The target is ribonuclease HII, an enzyme that cleaves the RNA in RNA–DNA hybrids. The site combines loop residues R35, G36, K62, K141, Y182, P183 and F204 with helical ones such as Q185, K205 and P206, so aromatic and proline rings lie among many basic side chains.

Target sequence: MRHKAHPGPDLELECALLRSNRAIKTLCGVDEAGRGPLCGPVVAAAVVLDLDNLPVGLNDSKQLSAKKREQLFEQIYVTSQVGVGEASVAEIDALNILHASMLAMVRAVTALQGRLVVDHALIDGNRVPATLPVPGQAVVKGDAKSLSIAAASIIAKVTRDRIMAELDRDYPHYGWAKSQGYPTQAHLQALALHGVTPHHRRSFKPVKQLLPH

Starting binder: DDDDDFELDSNDEEILAHFRRDIEETGPPVAEKTLSIWVLWLESLFDSPREIRALKKRMERIIREVRQ

Modelled complex:
């Protein structure tokens, strides 16, 4: 049975905000990647699209091959303004994953502010970071609704996937280049056999239960 | 059931996609043991008992689907 497909993300929300609120001249979409993995940082991106020069194929982001995602990554950087922020494993463990994700998003918007004025942020999810430096608005399933958030999701994911590929070279027994650090059977077996690394999130219960008291 | 009606977001759907891929790749025999570790993992990610229960139910469905 065919699922009733939405047409993908578009610019309706962006355009409505720009028309209805004269204080908003520049808005960004924000998303993070890496909340779920047992290891590595969480990465967020903030993207201001050029509405006259949109990346091609951005509206199909959920069904993208890795190759197409890399192509869109390059197009977004060429055509748009991008800020990237991270929260480290140490920060995840000190705060928790929810607050670390919000910190990464704040850092992404702050990085973007170093290059241009940003008036408003569309945030994927159901919560706006309390310390966001601009007014923000949560958009549930925002990467399926807002092209700005969809662009941010691609930047965050590719950036984080590249970090995990680099860590995999240093720690090759855990399969991070393939799993991106998710608790796959292979990753859990590697933890049992080779132990916890400095990149594992010690506050996550599957990792924590392997640590001495 | 209220947990069946819980609206999943993109992060929830990504979690389920990773879980499905892992179960498909490893085969059927360890699903119950693997699920308990994935539930501990969900407790690290979410504050909402309702969201955790909804995701667990979806994971249980995935295990049944892959076994067939």
């Amino acid at each position: 049975m065919r699922h009733k497909a939405h047409p993908g993300p578009d610019l309706e929300l962006e355009c409505a905000l720009l028309r209805s609120n004269r204080a908003i001249k520049t808005l960004c979409g924000v998303d993070e990647a890496g909340r779920g993995p047992l290891c590595g940082p969480v990465v967020a991106a903030a993207v201001v699209l050029d509405l006259d020069n949109l990346p091609v194929g951005l509206n199909d982001s959920k069904q993208l091959s890795a190759k197409k995602r890399e192509q869109l990554f390059e197009q977004i950087y060429v055509t748009s303004q991008v800020g990237v922020g991270e929260a480290s494993v140490a920060e995840i463990d000190a705060l928790n994953i929810l607050h670390a994700s919000m910190l990464a998003m704040v850092r992404a918007v702050t990085a973007l502010q170093g290059r241009l004025v940003v008036d408003h942020a569309l945030i994927d999810g159901n919560r706006v970071p309390a310390t966001l430096p601009v007014p923000g608005q949560a958009v549930v399933k925002g990467d399926a609704k807002s092209l700005s958030i969809a662009a941010a999701s691609i930047i965050a994911k590719v950036t984080r996937d590249r970090i995990m590929a680099e860590l995999d070279r240093d720690y090759p027994h855990y399969g991070w280049a393939k799993s991106q650090g998710y608790p796959t059977q292979a990753h859990l077996q590697a933890l049992a056999l080779h132990g916890v690394t400095p990149h594992h999130r010690r506050s996550f219960k599957p990792v924590k239960q392997l640590l001495p008291h | 059931d209220d947990d069946d009606d819980f609206e999943l977001d993109s992060n929830d759907e990504e979690i389920l996609a990773h879980f499905r891929r892992d179960i498909e790749e490893t085969g059927p025999p360890v699903a119950e043991k693997t699920l308990s570790i994935w539930v501990l993992w969900l407790e690290s990610l979410f504050d909402s008992p309702r969201e955790i229960r909804a995701l667990k139910k979806r994971m249980e469905r995935i295990i049944r689907e892959v076994r067939q």

The binder has 68 residues and meets the site with its first two helices and the loop preceding them. All structures here are modelled, and every effect on binding is a computational judgment of the predicted interface, not a measurement.

## Trial 1: T26L+T34V

T26L+T34V underperforms the starting design in silico. Binder position 26, in helix 1, rests against target Q185 with either side chain. In helix 2, T34 hydrogen-bonds to that glutamine, whereas valine lacks the hydroxyl and hardly reaches it. Giving up the bond with no packing in return may be the cost, though the edits are not separated.

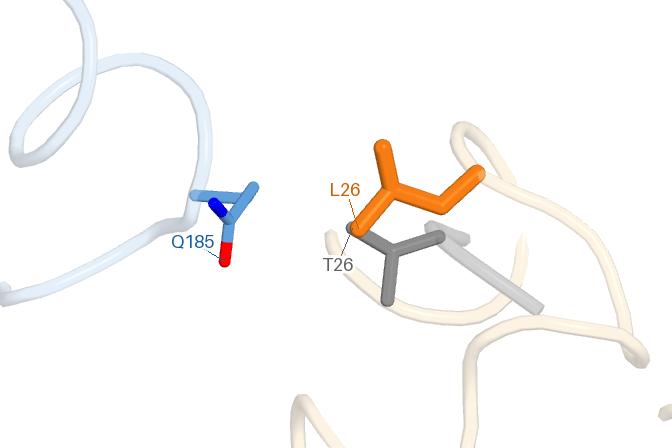
T26L beside target Q185, with the old side chain in gray, the new one in orange and target residues in blue. Each close-up shows one of several predicted models, with close polar atoms joined by dashes; a bond that most other predictions lack is treated as absent in the text.

## Trial 2: N11L+T34I

With N11L+T34I, predicted binding is improved, and this becomes the current lead. In helix 1, N11 only grazes target R35, while leucine lies against it. I34 gives up the hydrogen bond, as valine did, but is long enough to pack against target Q185 and L188. Added nonpolar contact at either position could explain the gain.

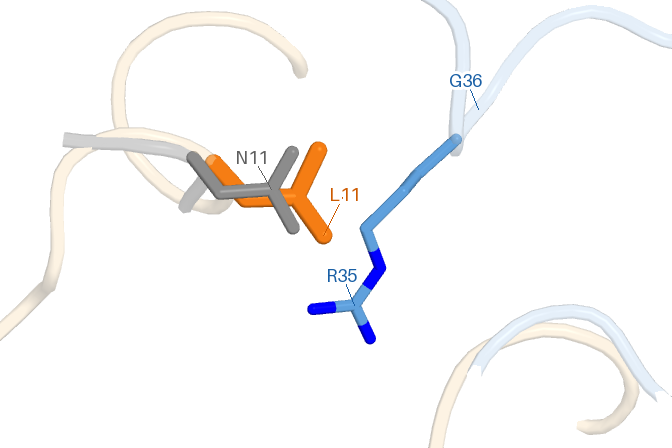
N11L with target R35 and G36.

## Trial 3: L8Q+S10N

L8Q+S10N scores below the current lead. Binder residue 8, in the leading loop, keeps its backbone hydrogen bond to target K141, and N10 bonds to target D143 as the serine did. With both bonds preserved, the contacts do not explain the drop.

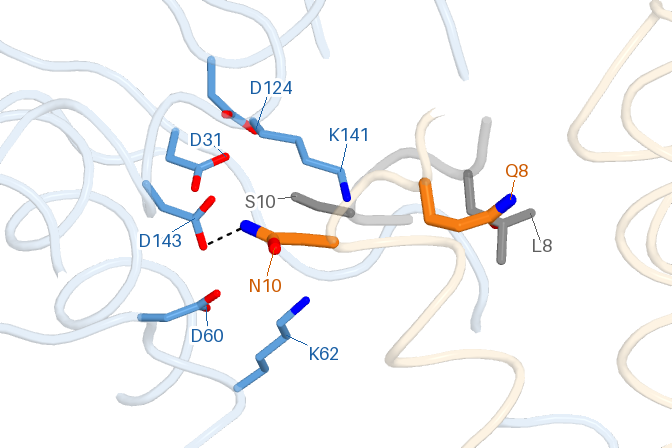
L8Q+S10N with nearby target residues, including K62, K141 and D143.

## Trial 4: D9S+E14V

D9S+E14V leaves predicted binding essentially unchanged and is not kept. Loop position 9 is peripheral to target K141 either way. In helix 1, valine loses E14's hydrogen bond to target Y182 but still lies against the ring and also meets target K62. That bond seems dispensable, at least when packing remains.

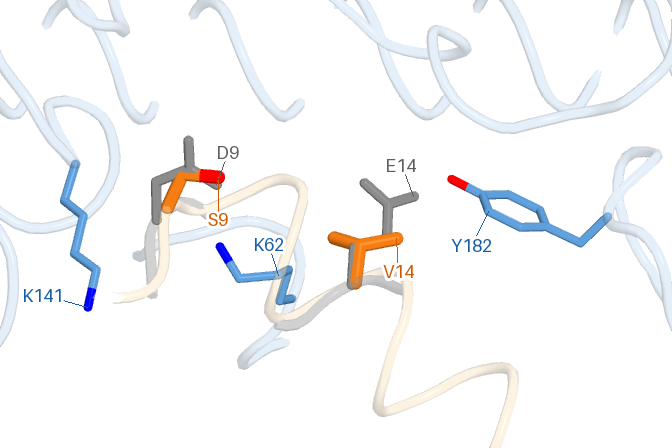
D9S+E14V with target K62, K141 and Y182.

## Trial 5: E7F+L45F

E7F+L45F is computed to be strongly unfavorable. In the leading loop, F7 packs against target K141, which the glutamate only brushed. In helix 2, L45 sits on target G36 and F204, and phenylalanine retains only the glycine contact. The ring may fit this spot poorly, although E7F could share the blame.

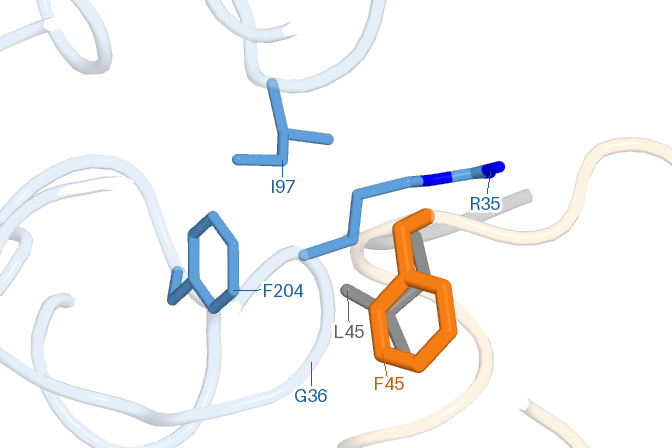
L45F with target R35, G36, I97 and F204.

## Trial 6: L45Y

L45Y alone scores far below the current lead. The tyrosine gains contacts, hydrogen-bonding to target R35 and the G36 backbone and packing against both, along with I97 and F204. Elsewhere, however, binder W38 loses its bond to the target P183 backbone, and binder L40 leaves target K205. I infer that accommodating the larger ring disturbs the seating of helix 2.

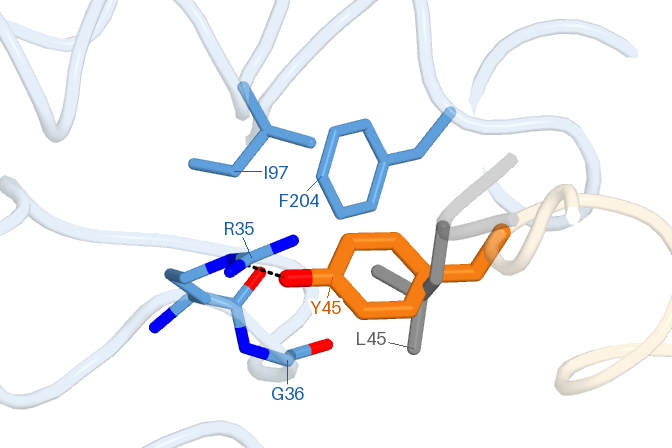
L45Y with target R35, G36, I97 and F204.

## Trial 7: L8H

Predicted binding is reduced by L8H. The binder's backbone bond to target K141 survives, so the contacts again offer no explanation. Both polar replacements of L8 appear in weaker-scoring designs, which hints that leucine helps this loop in some indirect way.

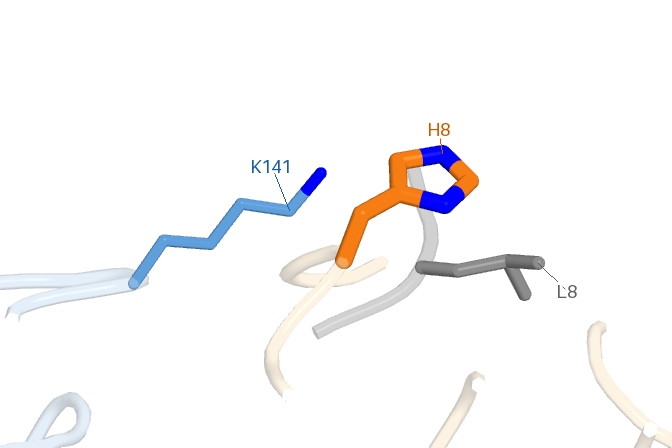
L8H beside target K141.

## Trial 8: L45A

L45A underperforms badly in silico. Alanine loses the leucine's packing on target G36 and F204 and only skims R35 and I97. Taken with the aromatic variants, this suggests a space that needs filling but has limited room, and leucine fits it best of those tried.

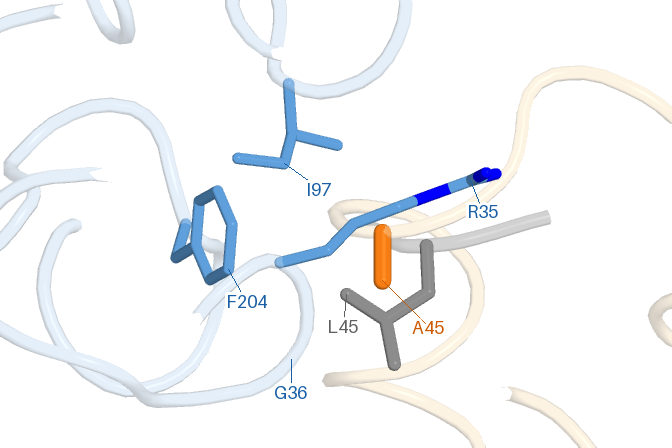
L45A with target R35, G36, I97 and F204.

## Trial 9: E14D+V30S

E14D+V30S is inferior by the score. The shorter aspartate keeps the hydrogen bond to target Y182 but no longer packs on it. In the loop between the binder's helices, serine loses V30's contact with target Q185. Either loss could matter, and the comparison with V14 would fit packing at position 14 counting for more than the bond.

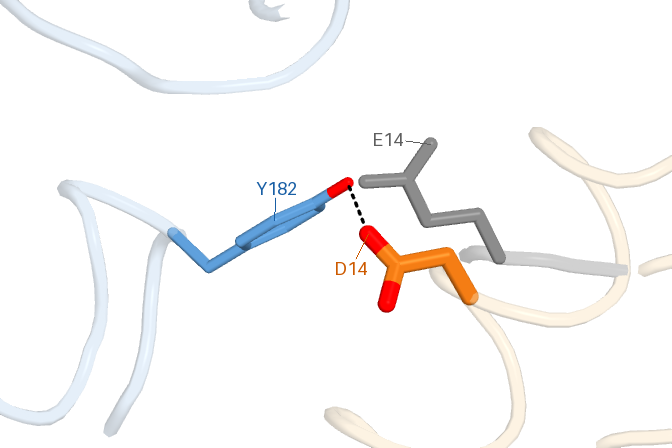
E14D beside target Y182.

## Trial 10: L40Q

L40Q scores about level with the current lead, which stays in place. In helix 2, L40 lies against target K205, while glutamine makes only glancing contact with K205 and Q209. The leucine's packing apparently contributes little.

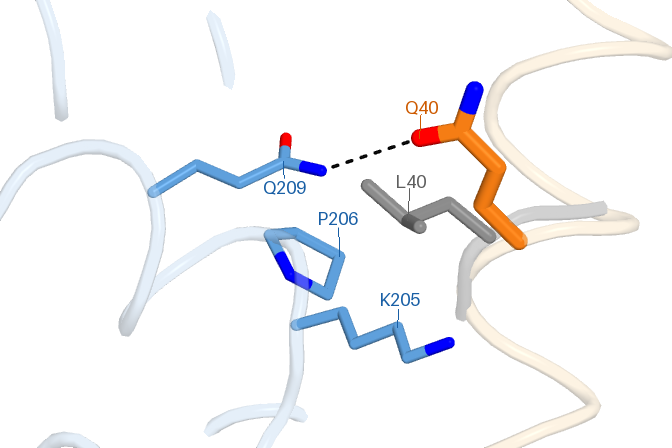
L40Q with target K205, P206 and Q209.

## Trial 11: L40F+E43G

L40F+E43G outperforms the current lead in silico and replaces it. F40 spreads across target K205, P206 and Q209, where leucine reached only the lysine. One turn along, glycine gives up E43's packing and salt bridge with K205. The ring's broader coverage plausibly outweighs that loss, but neither edit is tested alone.

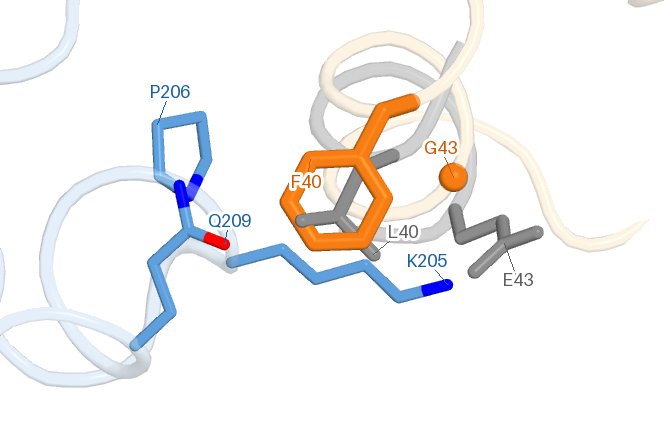
L40F+E43G with target K205, P206 and Q209.

## Trial 12: W41Y

W41Y is computed to be favorable and is carried into the current lead. Like tryptophan, this helix 2 tyrosine hydrogen-bonds to the target G36 backbone and packs against G36, P183 and P206. It trades contact with target Y182 for target L38. Since this is a single edit, the gain belongs to it, perhaps because the smaller ring settles better while still donating the bond.

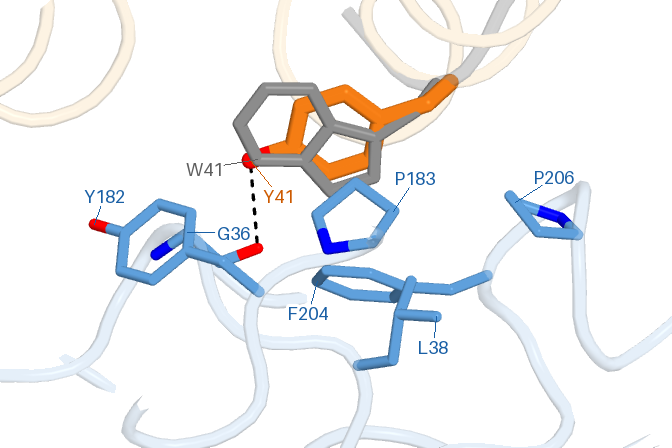
W41Y with target G36, L38, Y182, P183, F204 and P206.

## Trial 13: W38S+Y41I

Predicted binding is sharply reduced by W38S+Y41I. Beforehand, binder W38 packs on target Y182 and P183 and bonds to the P183 backbone, while Y41 bonds to target G36. Afterwards the binder cannot be placed with confidence, so there are no new contacts to interpret. The two aromatics probably anchor helix 2, though their separate shares are unknown.

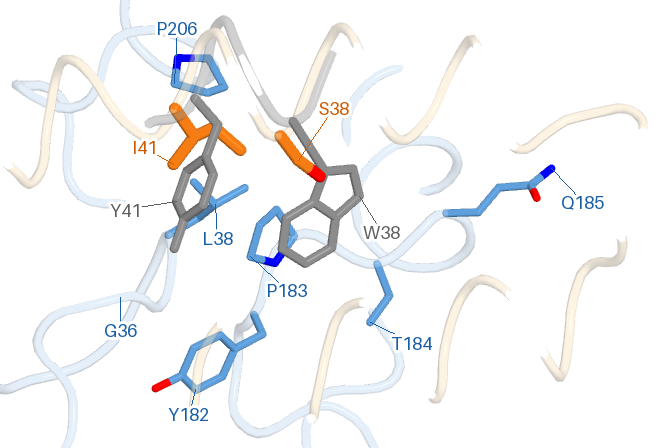
W38S+Y41I with target residues including G36, Y182, P183 and P206.

## Trial 14: I37L+S44I

I37L+S44I scores well below the current lead, by a wide margin. Binder position 37 is marginal to target Q185 with either isomer. S44 fits against target F204 and hydrogen-bonds to the K205 backbone, and isoleucine loses both interactions, touching P206 instead. Binder F40 also loses target K205, and Y41 loses P206. A bulky branch at 44 may be wedging helix 2 out of position.

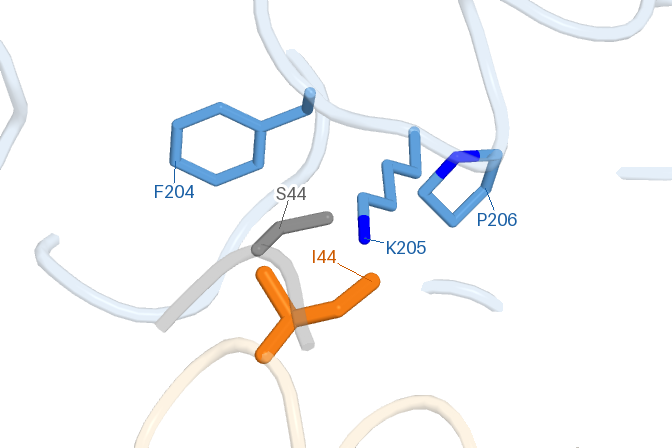
S44I with target F204, K205 and P206.

## Trial 15: D22Y

D22Y is far inferior by the score. In helix 1, D22 rests on target T184 and accepts a hydrogen bond from the Q185 backbone. Tyrosine covers P183, T184 and Q185 but loses the bond, and binder I34 parts from Q185. A short carboxylate suits an exposed backbone amide, and extra surface seems a poor substitute.

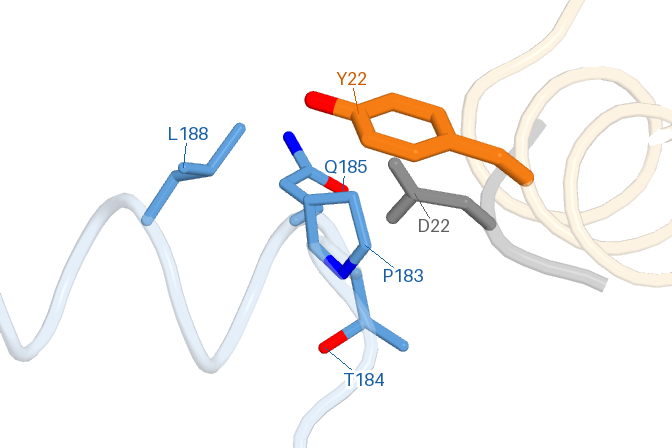
D22Y with target P183, T184, Q185 and L188.

## Trial 16: D22L+I34P

D22L+I34P is computed to be highly unfavorable. L22 touches target Q185 but, like tyrosine, lacks the backbone bond. P34 has no lasting contact where isoleucine met Q185, and proline may also distort helix 2. The result fits a need for aspartate at 22, although either edit could be responsible.

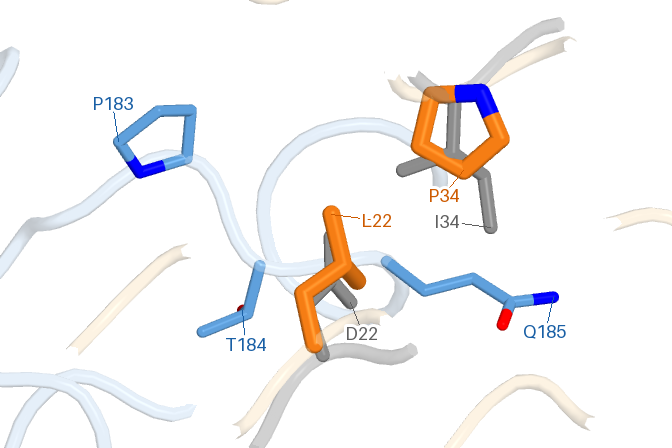
D22L+I34P with target P183, T184 and Q185.

## The final design

The best design is that of trial 12, carrying N11L+T34I+L40F+W41Y+E43G. It scores far above the start, and its interface is predicted with confidence.

Final binder: DDDDDFELDSLDEEILAHFRRDIEETGPPVAEKILSIWVFYLGSLFDSPREIRALKKRMERIIREVRQ

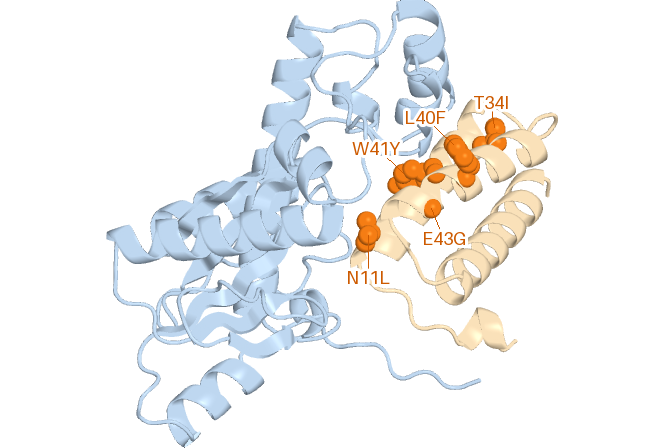
The final complex, with the target in pale blue, the binder in pale orange and side chains that differ from the start as orange spheres.

## What this target wants

The predictions favor a helix 2 anchored by aromatics that both pack and donate hydrogen bonds: W38 at target P183 and Y41 at target G36. Beside them, they favor a small, polar S44 at the target K205 backbone and a mid-sized L45 on target G36 and F204. In helix 1, they favor D22 at the target Q185 backbone.

Around this core, the better-scoring designs lay nonpolar side chains against long polar ones on the target: L11 on R35, I34 on Q185 and F40 across K205, P206 and Q209. Each arrives in a pair of edits, so its own contribution is uncertain. Binder E7, E13, E14 and E25 form salt bridges with target K141, K62, K157 and K178 respectively, though E14 appears replaceable by valine.

The predictions argue against aromatics or alanine at 45, histidine at 8, removing both aromatic anchors, and exchanging the backbone bonds of D22 or S44 for hydrophobic bulk. At these positions, fit appears to count for more than added contact.